# Substitutions in a nanobody against a DUF2283 protein

The target is a DUF2283 domain-containing protein from Corynebacterium.

Target sequence: MNFNYDPEADAAYLAISQSGALPEKQISAITTEGMEGEIEIDVDEDGKVIGIEFVNASLILPADYLRK

Starting nanobody, numbered sequentially along its chain: QVQLQESGGGLVQTGGSLRLSCKASGRTSDIRFMAWSRQAPGKQREFVASIVLKKGNAYYSGSVKGRFTVSRDNAKETVYLQMNDLKPEDSAVYYCAAIARTFDEGQPGPVAYWGRGTQVTVSS

Here is the predicted structure of the unmutated complex.
């Protein structure tokens, strides 16, 4: 499973890359009115999206998706 | 490793204010955001507020909106929780967390470092 959720920190990460690539850049502060959290997208040096971070995951993701 | 030191808890009357602090030390450059959570006796730990260190965006639970403000210092090593208009329901041990990311041993994911907690007691 590529999705990891820590309920005590309310933080989740969806890994897209399995290669261990490290982020070079992030698209951050992806949020809108009504979201009480944000999304951050990790991008490697080749411009590929390698992961997606969910800040305050339980406030922005459906509860059934957060079941481990 | 990240270590967290919380301070500022105490006893306050309903309607009063407190300011909590949390200083991070160690490998602080890996921290993505910091959060405050709280735990009252017999209850699960619950989210209170968070701040994304890079941009400073802050997020709040509905129960504290408009009353609490989270902020960070210029070095992004200390975060604060300004608690105004306190209510007895706010009484809890308040915990600071620093959330980093790991790329070790399997799937990448969040890793949280927690402080020891500081007691806030709001008397009626």
């Amino acid at each position: 499973m590529n999705f990891n959720y820590d309920p005590e920190a309310d933080a989740a990460y969806l890994a897209i890359s399995q290669s261990g690539a490290l982020p070079e850049k992030q698209i951050s502060a992806i949020t809108t009115e009504g979201m009480e959290g944000e999304i951050e997208i990790d991008v490697d040096e080749d411009g590929k999206v390698i992961g997606i971070e969910f800040v305050n995951a339980s406030l922005i993701l459906p509860a059934d998706y957060l079941r481990k | 490793q990240v270590q967290l030191q919380e301070s500022g808890g105490g006893l306050v009357q309903t309607g009063g204010s407190l300011r909590l602090s949390c200083k991070a030390s160690g490998r602080t450059s890996d921290i993505r955001f910091m959060a405050w959570s709280r735990q009252a006796p017999g209850k699960q730990r619950e989210f209170v507020a968070s701040i994304v260190l890079k941009k400073g965006n802050a997020y709040y639970s509905g129960s504290v909106k408009g009353r609490f403000t989270v902020s960070r210092d210029n070095a992004k090593e200390t975060v604060y929780l300004q608690m105004n208009d306190l209510k007895p329901e706010d009484s809890a041990v308040y915990y600071c967390a620093a959330i980093a990311r790991t790329f070790d041993e399997g799937q990448p994911g969040p890793v949280a470092y927690w402080g020891r907690g500081t007691q806030v007691t709001v008397s009626s």

Nothing here was measured; all structures and outcomes are computed predictions.

## Step 1

Problem: In CDR3, G106 has no steady contact, Q107 grazes target M1 and Q18, and P108 packs against target Y13 and A15 while its backbone hydrogen-bonds to N4. Would G106→D, Q107→R and P108→A be expected to raise or lower binding?

Solution: Neither, most likely, so the starting sequence remains the working design. A108 loses target A15 but keeps Y13 and the backbone bond, suggesting that the proline ring is dispensable.

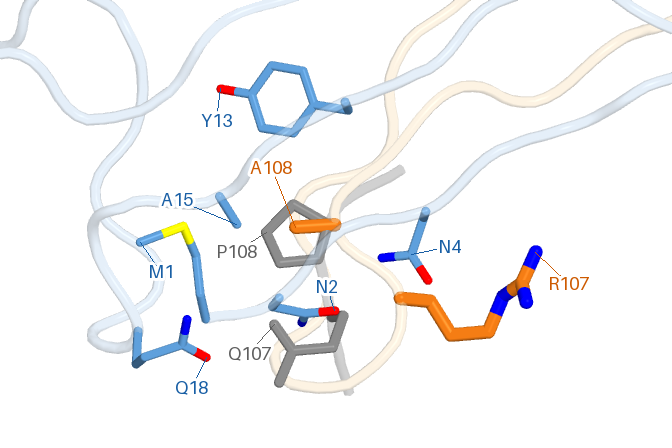
P108→A and Q107→R near target N4, Y13 and A15, with old side chains gray, new ones orange and target residues blue. Each close-up shows one of several predicted models, with close polar atoms joined by dashes; the text follows the consensus of the predictions, so the two can differ.

## Step 2

Problem: R32 in CDR1 forms salt bridges with target E40, D42 and E53. Y59 in CDR2 lies against target E36, G37, E38 and N56, hydrogen-bonding to E38. F103 in CDR3 rests on target L22 and P23. Do R32→H, Y59→L and F103→L improve predicted binding?

Solution: No, they are a regression, and the model cannot place the variant reliably. Losing a positive charge and two aromatic contacts may be too much at once.

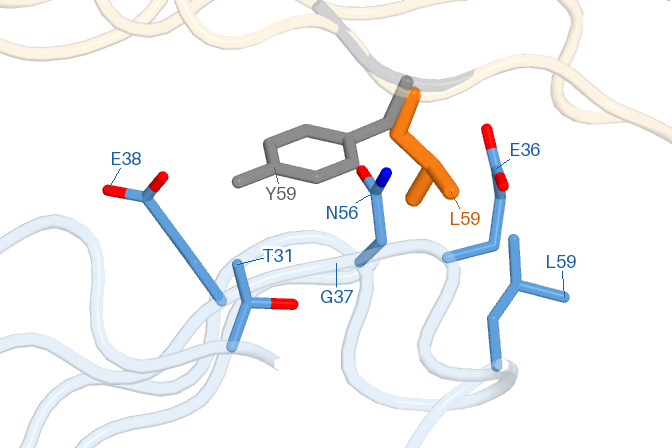
Y59→L, laid onto the earlier pose, near target E36, E38 and N56.

## Step 3

Problem: In CDR3, R101 packs against and hydrogen-bonds to target Y13 and pairs with D42 and E53, while G109 brushes target N4 and Y13. With Y59 again in question, is the Y59→L, R101→D, G109→P variant a stronger predicted binder?

Solution: No, weaker, with no dependable pose. Aspartate at 101 would face two target carboxylates, so repulsion is one plausible cause.

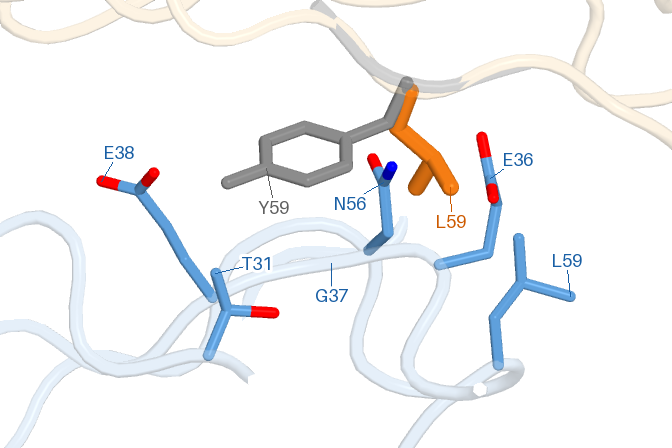
Y59→L, overlaid on the earlier pose, beside target G37, E38 and N56.

## Step 4

Problem: V52 in CDR2 touches target E38 and V55, and P108 and G109 lie by target N4 and Y13. Would V52→I, P108→G and G109→L be expected to raise or lower binding?

Solution: Binding would likely stay about the same. I52 keeps valine's partners. G108 lets go of the target, but L109 packs against target Y13 and may compensate.

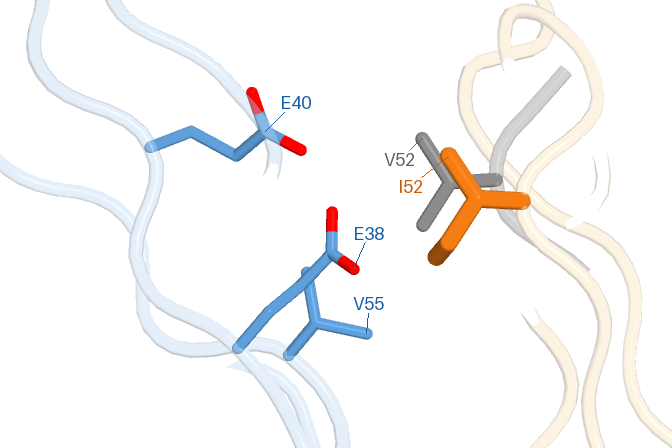
V52→I beside target E38, E40 and V55.

## Step 5

Problem: P110 in CDR3 sits against target N4, A11 and A12, P108 against Y13 and A15, and Y59 against E36–E38. Do Y59→W, P108→R and P110→A represent a predicted improvement?

Solution: No, a regression, and the binding position becomes uncertain. Tryptophan may fit the tyrosine's site poorly, or removing both prolines may loosen CDR3.

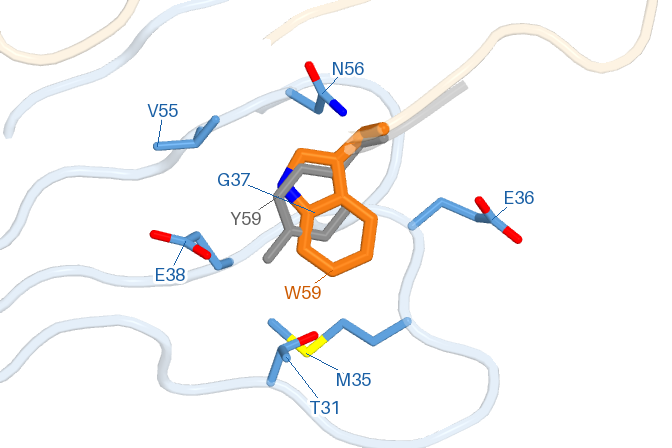
Y59→W near target E36, G37, E38 and N56.

## Step 6

Problem: Q107 and G109 make only glancing contacts on either side of P108, which covers target Y13 and A15. Is the Q107→H, P108→L, G109→S variant predicted to bind more strongly?

Solution: No, it is about equivalent. H107 takes over target A15, and L108 reaches Y13 and P23. This stretch seems able to trade contacts at little cost.

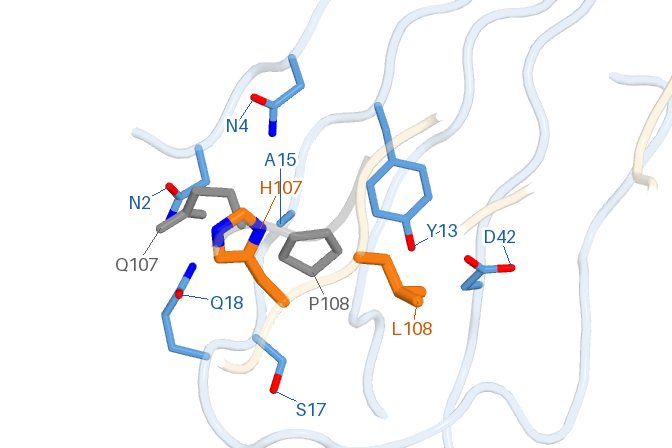
P108→L and Q107→H near target N4, Y13 and A15.

## Step 7

Problem: I31 in CDR1 has no steady partner, and P110 touches target N4, A11 and A12. Would I31→T and P110→H be expected to raise or lower binding?

Solution: Raise it, most likely, and both enter the working design. H110 lies across target A11, A12, Y13 and E53 and hydrogen-bonds to E53. T31 stays clear of the target, so the histidine's wider coverage is the likelier, though not isolated, cause.

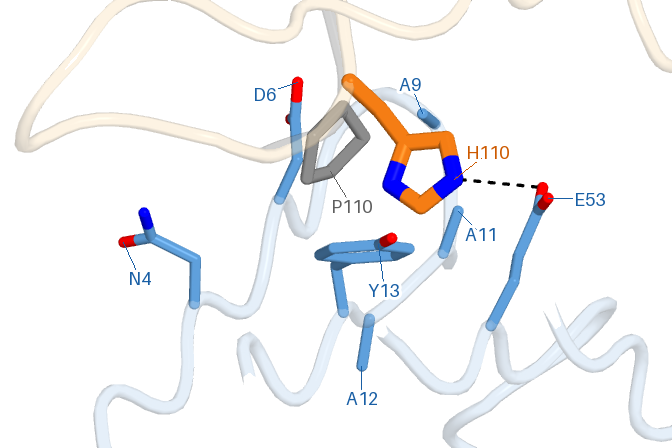
P110→H among target A11, A12, Y13 and E53.

## Step 8

Problem: V52 packs against target E38. In CDR3, I99 touches target A9, and E105 skims Q18–G20. Do V52→S, I99→L and E105→N improve modelled binding?

Solution: No, they set it back. S52 hardly reaches target E38, L99 moves to A11, and binder F33 loses A11. Serine may be too small, and leucine may disturb its neighbors.

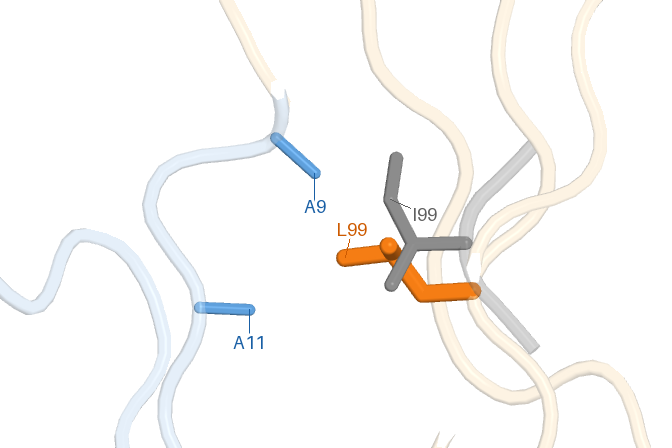
I99→L beside target A9 and A11.

## Step 9

Problem: F103 rests on target L22 and P23, and Q107 now has no steady contact. Is the F103→Y, Q107→S variant a stronger predicted binder?

Solution: No, weaker. Both positions look much as before, and binder H110 loses target A12. Such small contact changes do not explain the drop.

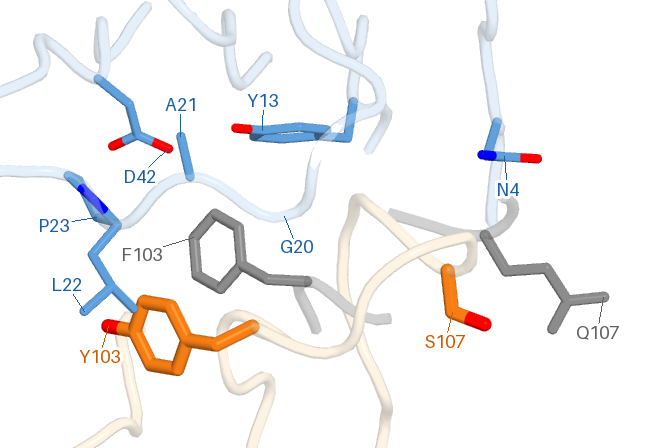
F103→Y and Q107→S near target N4, L22 and P23.

## Step 10

Problem: H110 covers target A11–Y13 and bonds to E53, while neighboring V111 grazes target D6. Would H110→I and V111→K be expected to raise or lower binding?

Solution: Lower it, most likely. I110 touches the same residues without the hydrogen bond, and K111 finds no partner. The missing ring, the missing bond or the lysine could be responsible.

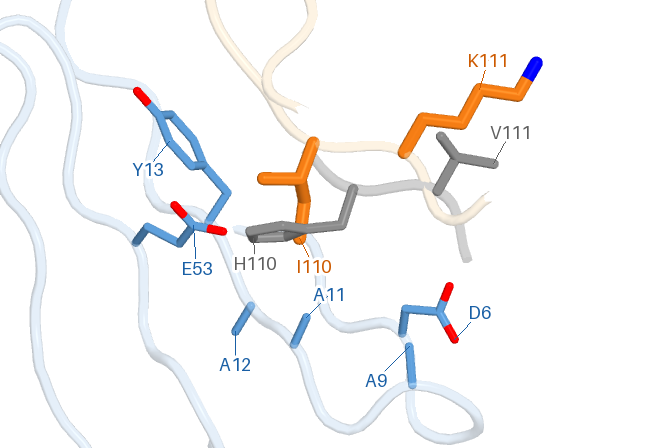
H110→I and V111→K near target D6, Y13 and E53.

## Step 11

Problem: S50 in CDR2 hydrogen-bonds to target N56, R101 engages Y13, D42 and E53, and F103 covers L22 and P23. Do S50→F, R101→S and F103→V represent a predicted improvement?

Solution: No, a large regression, without a trustworthy pose. Phenylalanine may crowd position 50, while the two smaller CDR3 side chains offer less surface for packing.

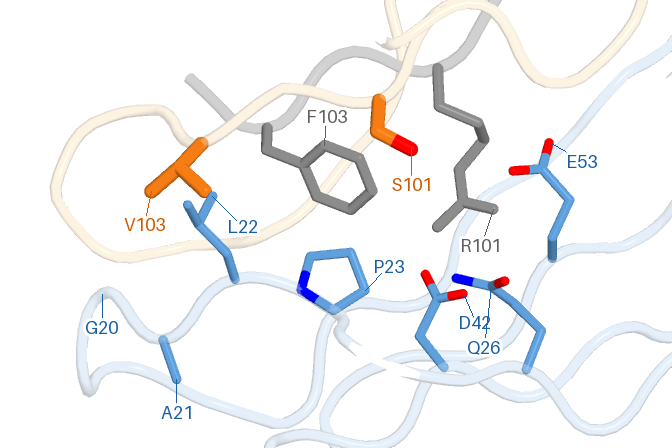
F103→V and R101→S near target L22, P23, D42 and E53.

## Step 12

Problem: R101 holds target Y13, D42 and E53, Q107 is free, and G109 brushes target Y13. Is the R101→V, Q107→S, G109→R variant predicted to bind more strongly?

Solution: Yes, and it becomes the working design. V101 gives up the salt bridges but still packs against target Y13, and R109 reaches N4. Binder F33 and framework F47 shift onto target A9, and F103 gains Y13. Position 101 apparently needs no charge, and nonpolar packing may serve instead.

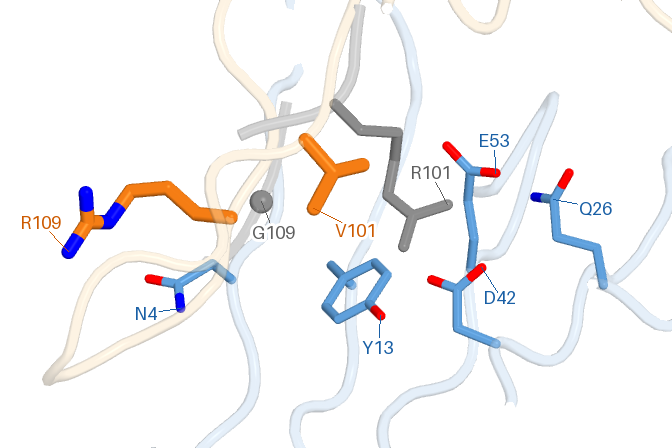
R101→V and G109→R near target N4, Y13, D42 and E53.

## Step 13

Problem: V52 touches target E38 and V55; F103 touches Y13, L22, P23 and I50; S107 grazes N4; and H110 covers A11–Y13 and bonds to E53. Would V52→M, F103→K, S107→R and H110→F be expected to raise or lower binding?

Solution: Neither, in all likelihood, so they are not kept. K103 retains only target L22, perhaps offset by M52 adding E40 and R107 reaching N2, A15 and Q18. F110 preserves histidine's packing, hinting that a ring matters more there than the hydrogen bond.

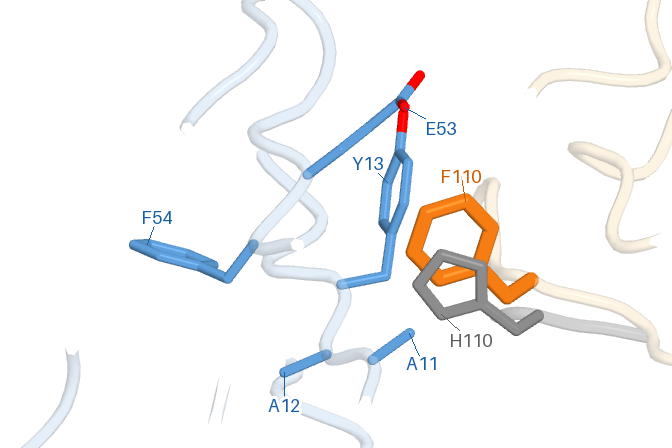
H110→F among target A11, A12, Y13 and E53.

## Step 14

Problem: F33 in CDR1 packs against target A9 and A11, K55 in CDR2 against A29, and Y59 against E36–E38, V55 and N56. Do F33→H, K55→R and Y59→Q improve predicted binding?

Solution: No, they worsen it, and the pose shifts. H33 bonds to target E53 and R55 touches S28, but Q59 retains only G37. The new contacts probably cannot replace the tyrosine's broad footprint.

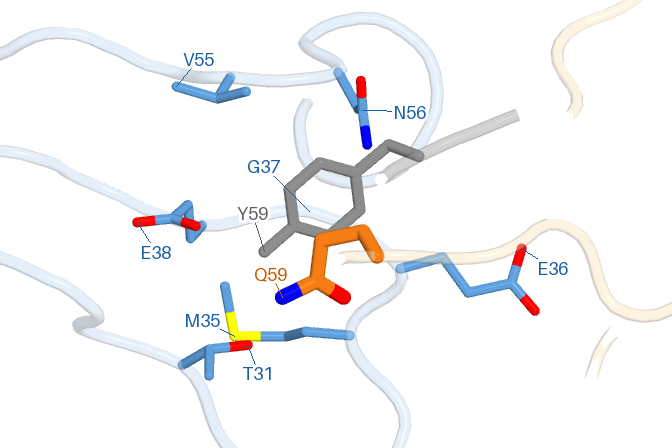
Y59→Q near target E36, G37, E38 and N56.

## Step 15

Problem: F33 sits on target A9 and A11, Y59 bonds to E38, F103 covers Y13, L22, P23 and I50, and D104 in CDR3 is free. Is the F33→L, Y59→F, F103→D, D104→E variant a stronger predicted binder?

Solution: No, weaker, and the nanobody moves on the target. F59 keeps its packing but lacks the hydroxyl to bond with target E38. D103 loses all steady contact, plausibly because a carboxylate suits that nonpolar patch poorly.

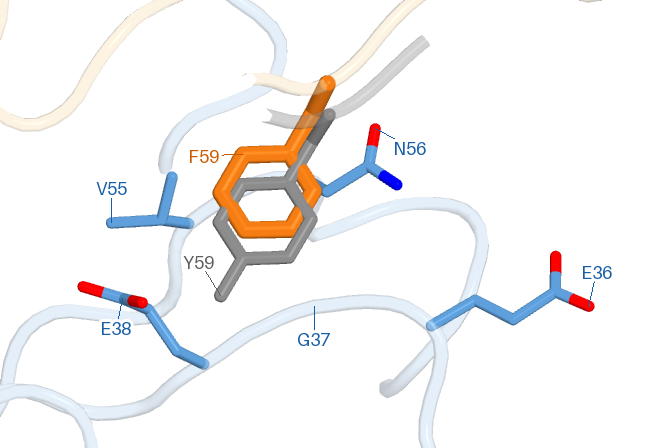
Y59→F beside target E36, E38, V55 and N56.

## Step 16

Problem: N57 in CDR2 hydrogen-bonds to target E38, F33 touches A9 and A11, and F103 touches Y13, L22, P23 and I50. Would F33→L, N57→H and F103→Y be expected to raise or lower binding?

Solution: Raise it, most likely, and all three are kept. H57 both bonds to and packs against target E38, and binder G106 gains a backbone bond to target S19. L33 and Y103 make fewer contacts than before and each appeared in a losing variant, so H57 or the combination may explain the gain.

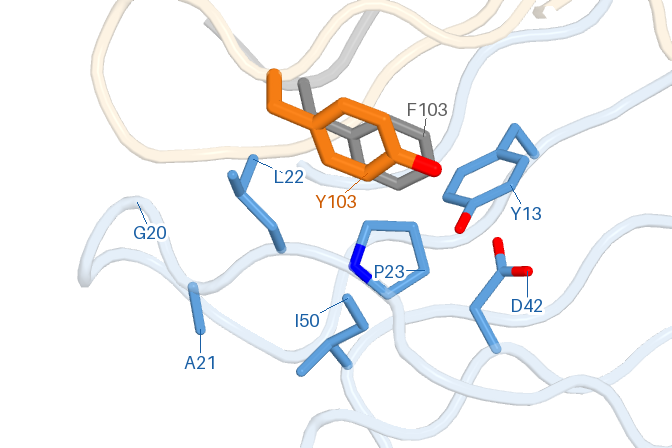
F103→Y near target Y13, G20, L22 and P23.

## Step 17

Problem: A35 in CDR1 touches target A9, K55 grazes S28 and A29, P108 covers Y13 and A15, and R109 brushes N4 and Y13. Do A35→P, K55→N, P108→L and R109→G represent a predicted improvement?

Solution: Yes, and the working design takes all four. P35 keeps target A9, N55 bonds to E38, and L108 packs against Y13 and I50. Binder Y103 now hydrogen-bonds to the backbone of target G20 and A21. Leucine at 108 brought no net gain in step 6, so these changes may work together.

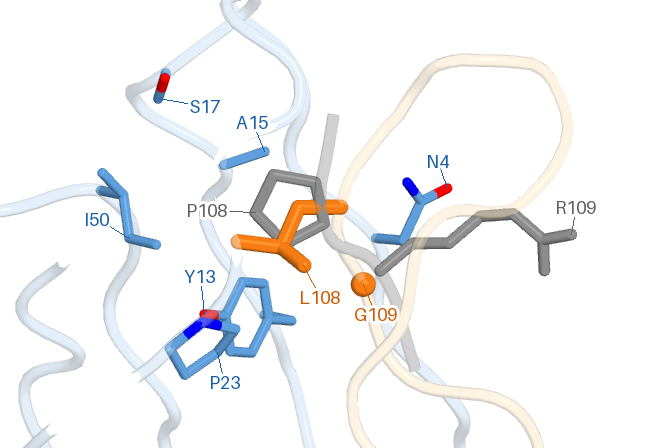
P108→L and R109→G near target Y13, A15 and I50.

## Step 18

Problem: R32 pairs with target E40, D42 and E53, and Y59 spans E36–E38, V55 and N56. Is the R32→S, Y59→H variant predicted to bind more strongly?

Solution: No, more weakly. S32 offers only a hydrogen bond to target E53, and H59 keeps its bond to E38 but loses E36. Leaving the acidic cluster without its arginine is probably costly.

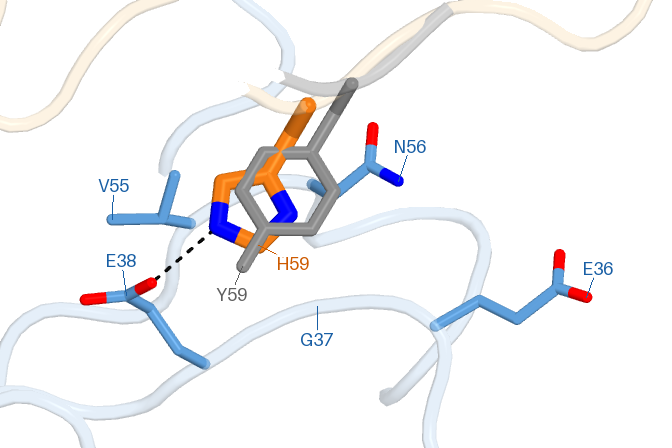
Y59→H beside target E36, G37, E38 and N56.

## Step 19

Problem: Y59 bonds to target E38, Y103 to the backbone of G20 and A21, and S107 to N2. Would Y59→L, Y103→H and S107→T be expected to raise or lower binding?

Solution: Lower it sharply, most likely. L59 loses target E36 and E38, H103 drops the bond to G20, and T107 merely packs against N2. Hydrogen bonds vanish at all three positions, which probably compounds the damage.

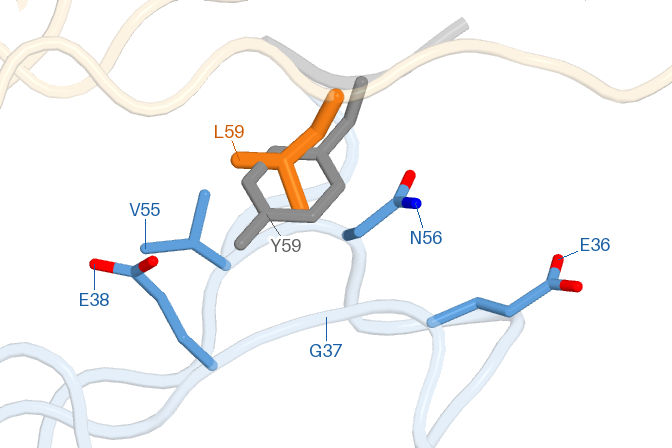
Y59→L near target E36, E38, V55 and N56.

## What this target wants

The best design comes from step 17 and is predicted to bind far better than the start, with a confidently modelled interface.

Final sequence: QVQLQESGGGLVQTGGSLRLSCKASGRTSDTRLMPWSRQAPGKQREFVASIVLKNGHAYYSGSVKGRFTVSRDNAKETVYLQMNDLKPEDSAVYYCAAIAVTYDEGSLGHVAYWGRGTQVTVSS

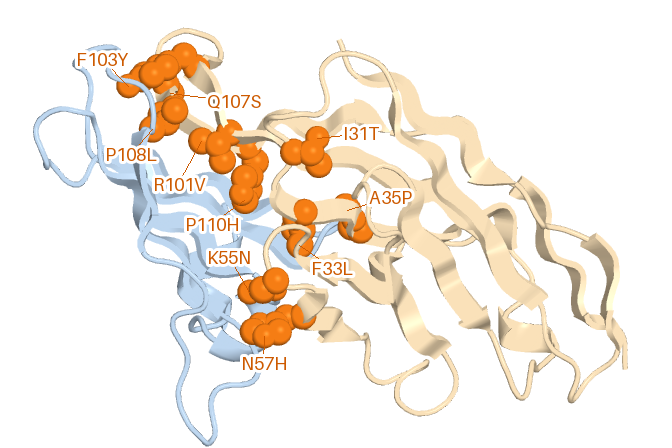
The final complex, with the target pale blue, the binder pale orange and side chains that differ from the start as orange spheres.

The predictions favor arginine at binder 32, facing target E40, D42 and E53, and tyrosine at 59, lying across target E36–E38, V55 and N56. Every variant replacing either fares worse, although none changes it alone. Target E38 also accepts hydrogen bonds from binder N55 and H57, with a nonpolar side chain at 52 alongside.

Around target Y13, they favor valine at 101, leucine at 108 and a ring at 110, where histidine also bonds to target E53. Tyrosine at 103 suits the target's G20–L22 loop in the final setting. Binder P35, R45, F47 and W114 hold the target's E8–D10 turn, while positions 107–109 tolerate considerable variety.

The predictions argue against acids at 101 or 103, against shrinking 52 to serine and, more tentatively, against bulk at 50. They also show no need for a salt bridge at every opportunity, since the best design does without those of R101.